# Fitting a nanobody to holo-[acyl-carrier-protein] synthase

A methionine lies exposed on a helix of holo-[acyl-carrier-protein] synthase from Synergistota, a greasy side chain beside a run of glutamates. This surface is the target for a 117-residue nanobody. Every gain, loss or lack of change in binding described here is a computational estimate, as is every structure, and none has been measured.

Target sequence: MIIGVGVDMCSIARMRGKIGVPGFLERVFVEEELEYAMGRHDPAQSLAASFAAREAVAKAFGIGLARMGFKGAWVRRTSSGPVVCLDDKMVKYGEGIGLRSVHLSITHEGGMALAFVVLEGDG

Starting nanobody: EVQLVESGGGLVQPGGSLTLSCAASGFTFDNYFMAWYRQAPGKKRELVAFITRSGFTSYMDSVKGRFTISRDNAKNSVYLQMNSLRAEDTAVYYCAAINTSKRAYSWGQGTLVTVSS

Modelled complex:
């Protein structure tokens, strides 16, 4: 059953500006996200998607980004597409609410990255 | 203590070349992403080039094709080869070390590059 849904958008142009801000990258993103994004032709596009995904995950859990933390969830890029990874704290929280799967879809349109997250579980 | 020391800056004419160096100490260099930032007078500091731990590189559009970032983990050093320099490249250039797991972000003192006739 669906136990949570979240959606969010992030401006690619605004993310491009934030990449230059000292302290931003290491506070928000994990190593594998930076390794992936900085190998792409426009890192801001990939990082905006990763940021939108964090917001979407936090909304789906109903706890907000401040409580989840920037590194409570991240995006792993695989050959089959992007997936959500959770830190240990968020894995334990998810087990407590019956979480079995986290589904993620990302698209880019009109200068925005959009992430949609569905939490599937036993409710 | 993390220490980063930039060198290689100077006065150069348009079209010229410089190589900037950054010597790092006080941390496990291999565990850090390395970057070059620059700050022109009256401007905000901006990312110029970035190199991941695995060697992937990223550049701002205005320097792509002219600048090359590299790292030598054996020497705990990062370099910026700057070719075809233009007046707008005039700035203080800063080496930066970034570790996302430790939330660590360190800067050197900077080295001035002036591109002028």
């Amino acid at each position: 059953m669906i136990i949570g849904v979240g959606v969010d958008m992030c401006s690619i142009a605004r993310m491009r500006g934030k990449i230059g801000v000292p302290g931003f990258l290491e506070r928000v993103f994990v190593e594998e996200e930076l390794e992936y994004a900085m190998g792409r032709h426009d890192p801001a596009q990939s990082l905006a998607a990763s940021f939108a995904a964090r917001e979407a995950v936090a909304k789906a859990f109903g706890i907000g980004l401040a409580r989840m933390g920037f590194k409570g969830a991240w995006v792993r890029r695989t050959s089959s597409g992007p997936v959500v990874c959770l830190d240990d704290k968020m894995v334990k929280y998810g087990e407590g609410i019956g979480l079995r799967s986290v589904h993620l879809s990302i698209t880019h349109e009109g200068g925005m990255a959009l992430a949609f997250v569905v939490l599937e579980g036993d409710g | 203590e993390v220490q980063l020391v930039e060198s290689g800056g100077g006065l150069v004419q348009p079209g010229g070349s410089l190589t900037l160096s950054c010597a790092a100490s006080g941390f496990t260099f291999d565990n850090y992403f390395m970057a070059w930032y620059r700050q022109a007078p009256g401007k905000k500091r901006e990312l110029v080039a970035f190199i991941t731990r695995s060697g992937f590189t990223s550049y701002m559009d205005s320097v792509k094709g002219r600048f090359t970032i590299s790292r030598d983990n054996a020497k705990n050093s990062v370099y910026l080869q700057m070719n075809s320099l233009r007046a707008e490249d005039t700035a203080v250039y800063y080496c930066a070390a970034i570790n996302t797991s430790k939330r660590a972000y360190s800067w050197g003192q900077g080295t001035l590059v002036t591109v002028s006739s």

Residues are numbered sequentially along each chain, not by an antibody scheme. The methionine is the target's Met38, and the site also includes Pro22, Leu25, Glu26, Glu31, Leu34, Glu35 and Lys71. Each mutant is made from the best design so far and compared with it.

## The loops facing the glutamates and Met38

The nanobody's Ala104, in CDR3, only grazes target Glu26. What is A104K likely to do to binding?

Likely diminish it, so the starting design stays. The mutant cannot be placed reliably on the target, which leaves no contacts to explain the loss. A nearby glutamate is evidently no guarantee that a lysine will help.

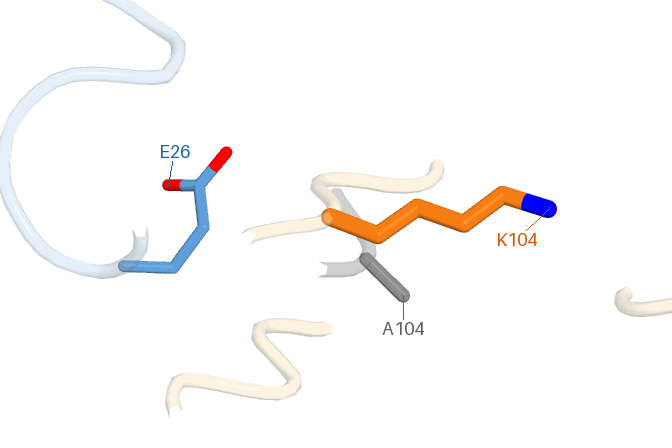
The A104K swap beside target Glu26, with the old side chain in gray, the new one in orange and target residues in blue. These views use one predicted model apiece and draw its polar contacts as dashes; the text follows the consensus of the predictions, so the two can differ.

Arg53 in CDR2 lies against target Glu31 and forms a salt bridge with it, while its backbone hydrogen-bonds to Glu35. If we make R53K, do we lose affinity?

No, we are predicted to gain it, and R53K is carried forward. Lys53 makes the same contacts, keeping a positive charge beside the acid, so the contacts alone do not explain its advantage.

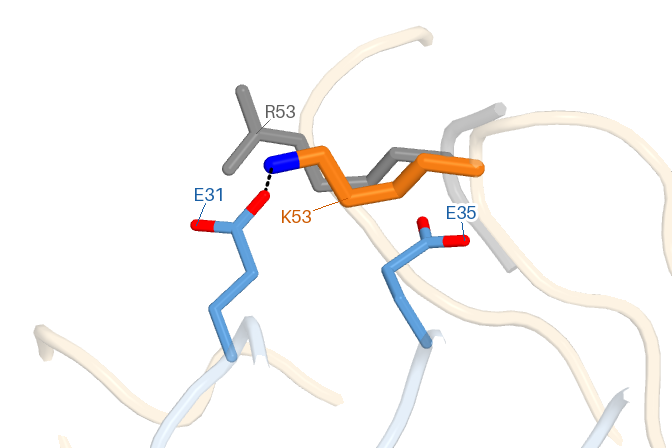
R53K with target Glu31 and Glu35.

Phe33 in CDR1 rests on target Glu31, Leu34 and Glu35, and the nanobody's Ala104 skims Glu26. What is the verdict on F33H with A104G?

Unfavourable, with much weaker predicted binding. No dependable bound structure emerges. Histidine is more polar than phenylalanine and glycine may make CDR3 floppier, so either swap could be responsible.

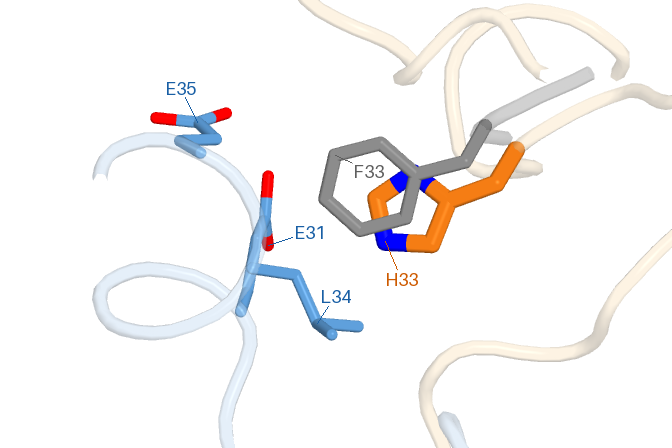
F33H with target Glu31, Leu34 and Glu35.

The same two residues, one lying on the target helix and one just reaching Glu26, can change in other ways. In the computational model, do F33Y and A104T together tighten or loosen the complex?

They loosen it greatly, and the binding geometry is uncertain. Tyrosine's hydroxyl may be hard to accommodate against the helix, or threonine's branch may crowd CDR3.

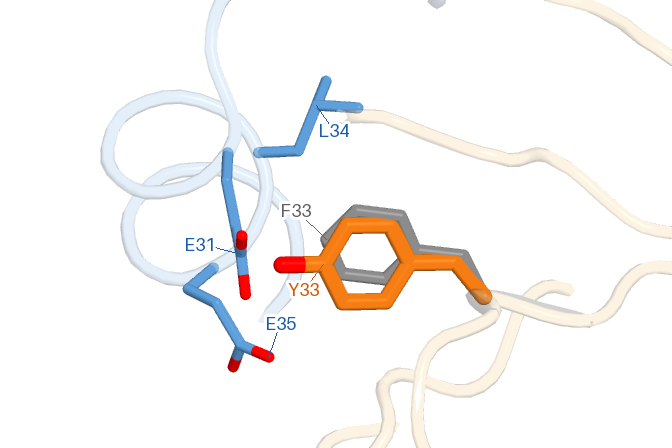
F33Y beside target Glu31, Leu34 and Glu35.

In CDR2, Phe50 presses on target Leu25 and Met38, and Ser58 also touches Met38. Good or bad for binding: F50L with S58V?

Very bad, by prediction, and the model offers no trustworthy arrangement of the two proteins. Leucine may cover the hydrophobic patch less well than a broad ring, though the valine could share the blame.

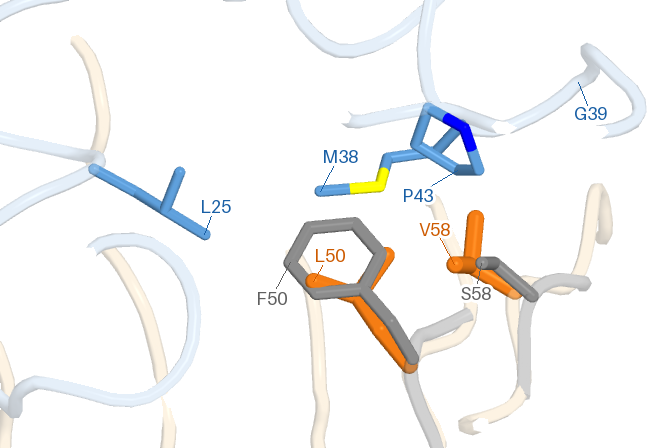
F50L and S58V with target Leu25, Met38, Gly39 and Pro43.

## CDR3 and the target's Lys71

The nanobody's Arg103 holds its positive charge close to that of target Lys71. Is the R103N mutant worth synthesizing if the goal is tighter binding?

Yes, likely so: predicted binding improves, and R103N joins R53K in the best design so far. Asn103 hydrogen-bonds to Lys71. The gain probably comes from replacing a repelling charge with a neutral amide that can accept the lysine's hydrogen bond.

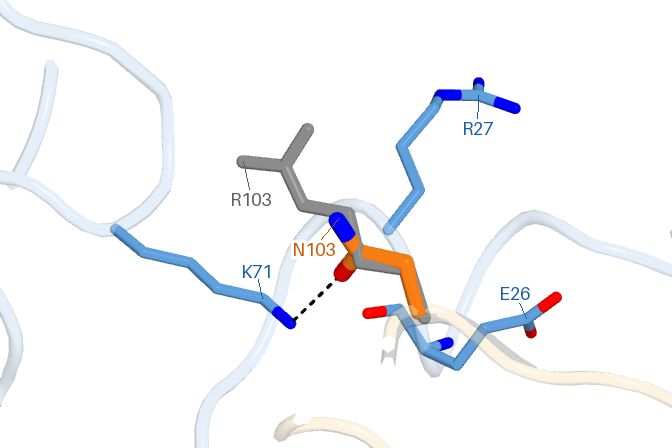
R103N with target Glu26, Arg27 and Lys71.

Thr100 in CDR3 leans on target Glu26, hydrogen-bonds to the backbone of Glu31, and bonds to Lys71 through its own backbone. The nanobody's Tyr105 covers target Pro22 and Glu26. What are T100S and Y105A together likely to do to binding?

Likely enhance it a great deal, and both are kept. Ser100 sits against target Glu26 and Glu31, hydrogen-bonds to the backbone of Phe29, and holds Lys71 with both backbone and side chain. Ala105 hardly reaches Glu26.

Elsewhere, the nanobody's Ser101 gains hydrogen bonds to target Glu31 and its Ser58 bonds to the Met38 backbone, although its Lys53 no longer lies against Glu31. Smaller side chains may let the loop settle into a better polar fit, but neither swap can be credited alone.

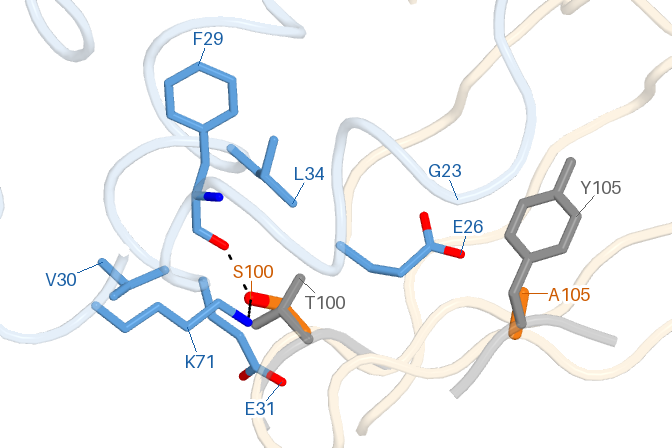
T100S and Y105A with target residues including Glu26, Phe29, Glu31 and Lys71.

## Along the helix bearing Glu35 and Met38

The nanobody's Phe33 still lies across target Glu31, Leu34 and Glu35. If we make F33R, do we lose affinity?

Yes, predicted affinity falls steeply, and no convincing complex is found. Despite the neighbouring acids, this spot seems to need a flat, nonpolar face against the leucine and the carbon stems of the glutamates.

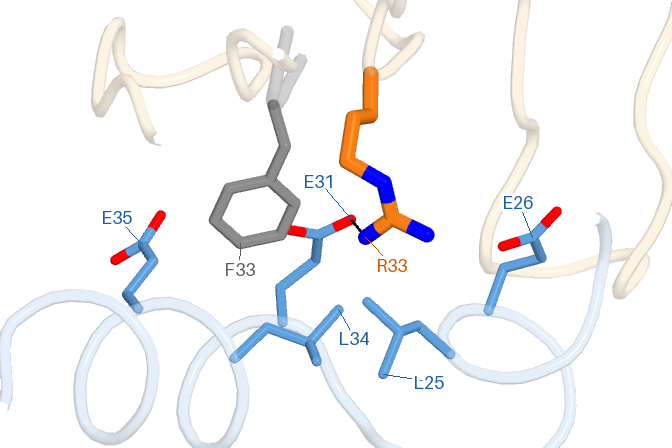
F33R with target Leu25, Glu26, Glu31, Leu34 and Glu35.

Ser58 in CDR2 now hydrogen-bonds to the backbone of target Met38. What is the verdict on S58Y?

Neutral. Predicted binding is about unchanged, so serine stays. Tyr58 reaches target Ile19, Met38 and Pro43, and the nanobody's Phe56 and Met60 gain contacts too. However, the bond to Met38 goes, and its Ser100 and Ser101 lose their hold on target Glu31. The gains and losses may simply cancel.

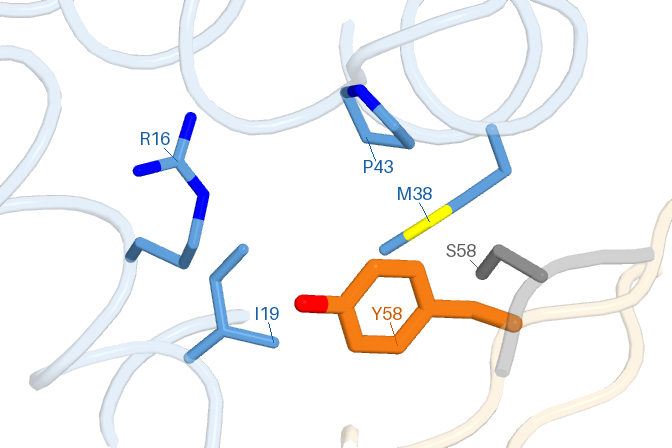
S58Y with target Arg16, Ile19, Met38 and Pro43.

Next door in CDR2, Thr57 brushes target Met38 and Gly39. In the model, does T57I tighten or loosen the complex?

It loosens the complex. Ile57 makes only glancing contact with Met38, while the nanobody loses the Ser58 bond to Met38 and the Ser101 backbone bond to target Glu31. The greasier side chain appears to disturb the fit without burying much in return.

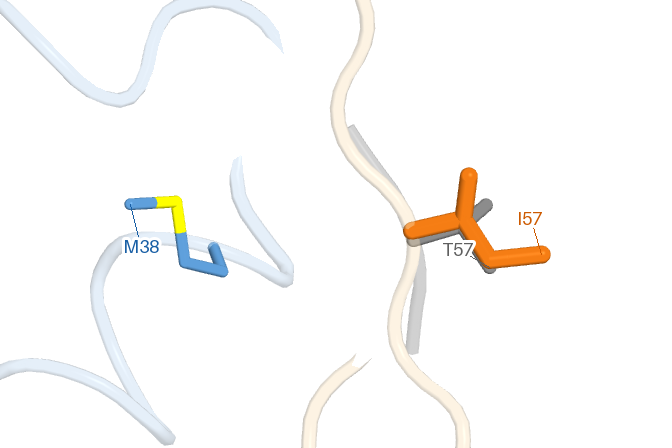
T57I beside target Met38.

The nanobody's Thr52 hydrogen-bonds to target Glu35 and nestles against both Glu35 and Met38, while its Ala105 lightly touches Glu26. Good or bad for binding: T52S with A105G?

Bad, with a large predicted loss. Ser52 scarcely meets Glu35, although Gly105 gains a backbone hydrogen bond to Glu26. The framework shifts as well: Tyr37 moves from target Pro22 to Ile19 and Gly20, Arg45 leaves Pro22, and Leu47 loses its backbone bond to Gly20. Threonine's missing methyl group could be the cause, as could a more flexible CDR3.

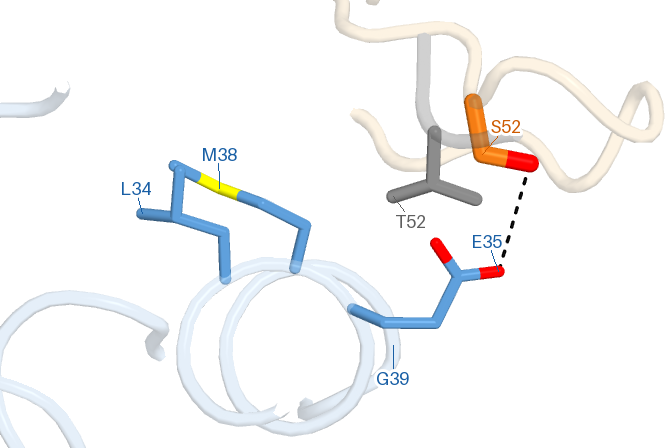
T52S with target Leu34, Glu35, Met38 and Gly39.

Phe56 in CDR2 rests on target Gly39, and Ala104 in CDR3 remains at the fringe of Glu26. Is a mutant with F56K and A104K worth synthesizing for tighter binding?

Yes, it is predicted to bind better, and it becomes the best design so far. Each lysine touches the target much as its predecessor does, with no new salt bridge. Extra positive charge may suit this acidic site at longer range. Since A104K alone does worse in the starting design, its effect may depend on its surroundings, or F56K may outweigh it.

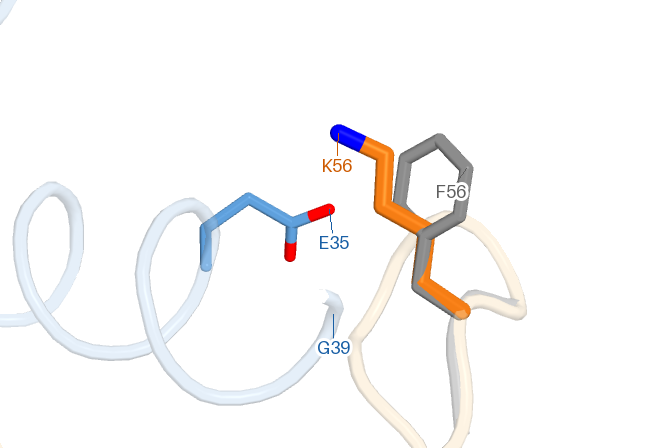
F56K with target Glu35 and Gly39.

The nanobody's Phe33 covers target Glu31, Leu34 and Glu35, and its Ser54 bonds to Glu35 through both backbone and hydroxyl. What are F33M and S54G likely to do to binding?

Likely diminish it. Met33 keeps Glu31 and Leu34 but misses Glu35, and Gly54 retains only the backbone bond. The nanobody's Lys53 also loses its backbone bond to Glu35, and its Ser58 the bond to Met38. A poorer grip on Glu35 is a plausible reason, and both swaps could contribute.

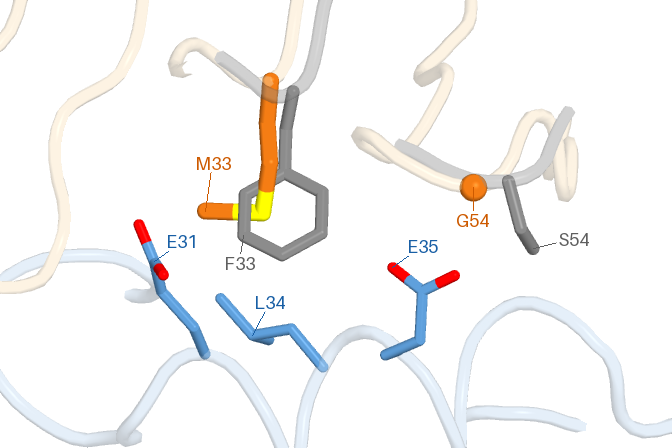
F33M and S54G with target Glu31, Leu34 and Glu35.

Thr52 in CDR2 fits against target Glu35 and Met38, hydrogen-bonding to the glutamate. If we make T52R, do we lose affinity?

Yes, computed affinity drops sharply. Arg52 does form a salt bridge with Glu35, but it gives up Met38. The framework also slides, losing its contacts with target Pro22 and its backbone bond to Gly20. Making room for the long side chain probably costs more than the charge pair returns.

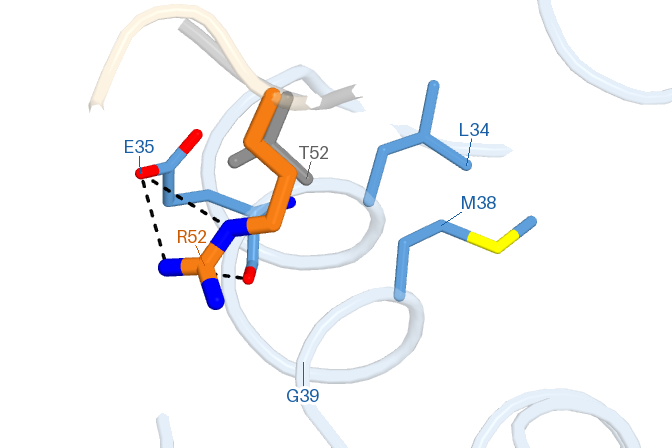
T52R with target Leu34, Glu35, Met38 and Gly39.

## Across the site, from Glu26 to Met38

The nanobody's Thr57 skims target Met38 and Gly39. Its Ser100 touches target Glu26 and Glu31 and bonds to Phe29 and Lys71. What is the verdict on T57I with S100H?

Unfavourable, with far weaker binding expected. His100 lies against Glu26, Glu31 and Leu34 but makes none of serine's hydrogen bonds, and those from the nanobody's Ser58 and Ser101 vanish too. Ile57 remains marginal. T57I is already harmful alone, and the bulky histidine probably adds to the damage.

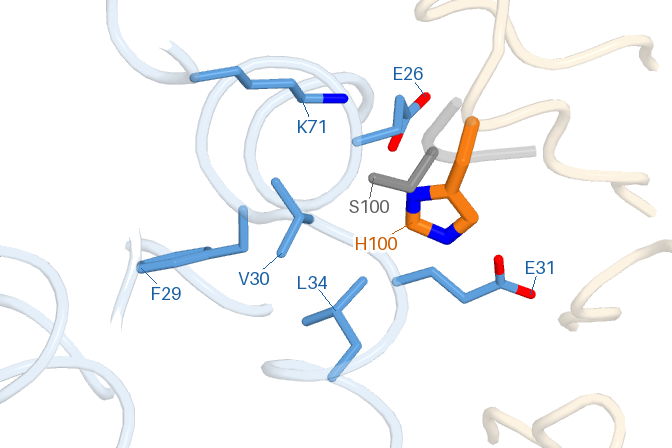
S100H with target Glu26, Phe29, Val30, Glu31, Leu34 and Lys71.

Ile98 in CDR3 sits against target Glu26. Does I98E tighten or loosen the modelled complex?

It loosens it severely. Glu98 still touches Glu26, bringing two negative charges together, and their repulsion is the likeliest cause. The nanobody also loses its Thr52 contact and Ser58 hydrogen bond with target Met38.

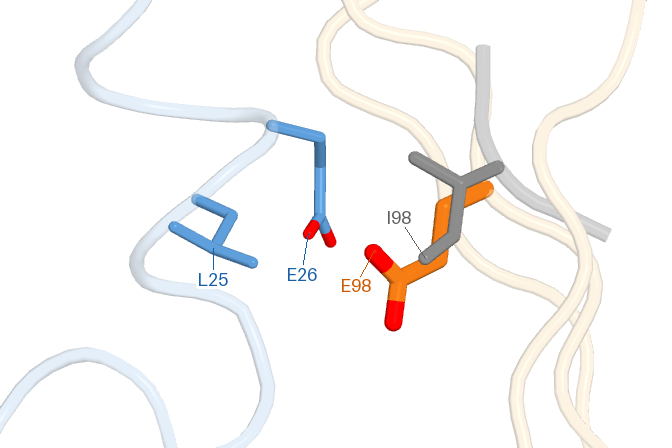
I98E with target Leu25 and Glu26.

The nanobody's Phe50 spans target Leu25 and Met38. Good or bad for binding: F50N?

Bad, according to the prediction. Asn50 touches Met38 and hydrogen-bonds to its backbone, but falls short of Leu25. The nanobody's Phe33 also moves off Glu31, Leu34 and Glu35 and onto Met38. The ring at position 50 seems both to cover the hydrophobic patch and to help keep Phe33 in place.

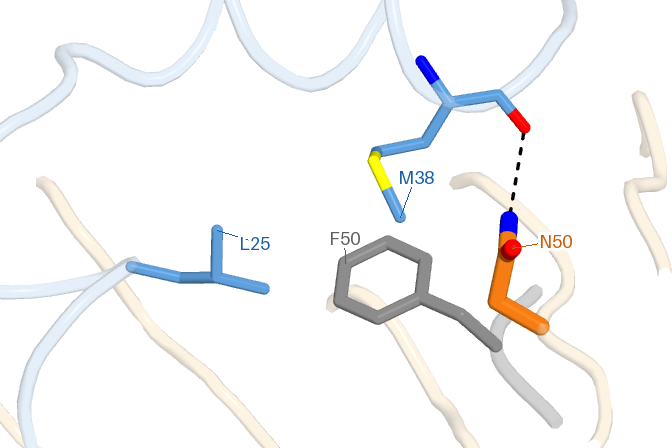
F50N with target Leu25 and Met38.

In CDR3, Ser100 bonds to target Phe29 and Lys71 while touching Glu26 and Glu31, and Ala105 just grazes Glu26. Is the mutant with S100T and A105P worth synthesizing for tighter binding?

Probably not, as predicted binding looks about the same, and neither swap is kept. Thr100 meets target Val30 and Leu34 and retains only its backbone bond to Lys71, while Pro105 rests on Pro22 and Glu26. The nanobody's Ser101 and Asn103 lose their hydrogen bonds to the target. Added packing may make up for the missing polar contacts.

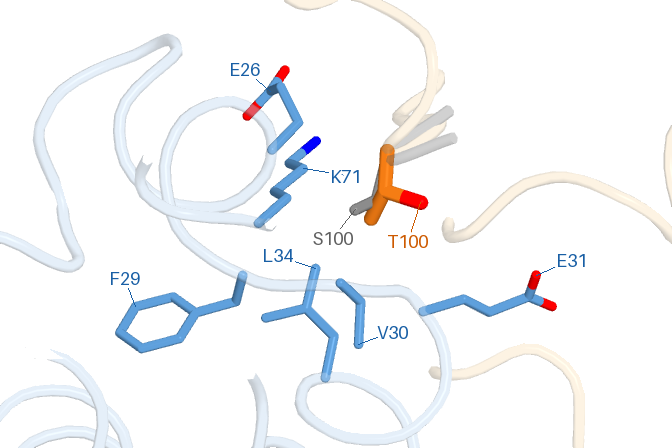
S100T with target Glu26, Phe29, Val30, Glu31, Leu34 and Lys71.

The nanobody's Thr52 offers a hydroxyl to target Glu35 and lies close against Met38. What is T52Y likely to do to binding?

Likely diminish it greatly, and the model cannot settle on how this mutant docks. Tyrosine also has a hydroxyl, but carries it on a ring that is probably too large for the space.

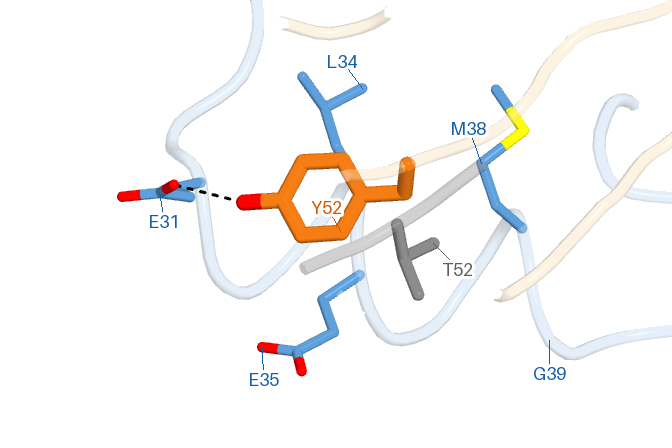
T52Y with target Glu31, Leu34, Glu35, Met38 and Gly39.

## The interface as a whole

The best design overall carries R53K, F56K, T100S, R103N, A104K and Y105A. It is predicted to bind far better than the starting nanobody, and its interface is modelled with confidence.

Final nanobody: EVQLVESGGGLVQPGGSLTLSCAASGFTFDNYFMAWYRQAPGKKRELVAFITKSGKTSYMDSVKGRFTISRDNAKNSVYLQMNSLRAEDTAVYYCAAINSSKNKASWGQGTLVTVSS

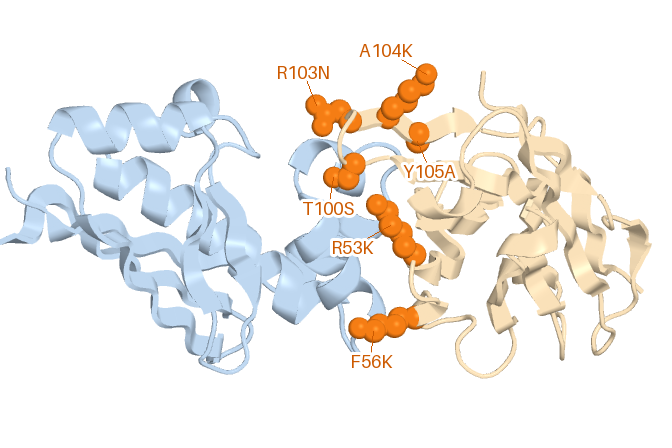
The whole final complex, with the target in pale blue, the nanobody in pale orange and the side chains that differ from the start as orange spheres.

What does this target want from a binder?

The predictions favour phenylalanine at nanobody positions 33 and 50, the first across target Glu31, Leu34 and Glu35 and the second over Leu25 and Met38. In CDR2 they favour a compact threonine at 52, which joins Ser54 in bonding to target Glu35, and a lysine at 53 paired with Glu31. In CDR3 they favour an uncharged Ile98 against target Glu26, with small polar residues at 100, 101 and 103 to bond with Phe29, Glu31 and Lys71. Framework residues Tyr37, Arg45, Leu47 and Trp107 complete the interface at target Gly20 and Pro22.

There is more latitude at nanobody position 58, which accepts serine or tyrosine. Lysines at 56 and 104 are favoured as a pair, as is Ser100 with Ala105.

The predictions argue against placing like charges beside target Glu26 or Lys71, putting bulk at nanobody position 52 or isoleucine at 57, and trading either phenylalanine for a polar residue. A new salt bridge or hydrogen bond is not expected to help if it displaces the packing around it.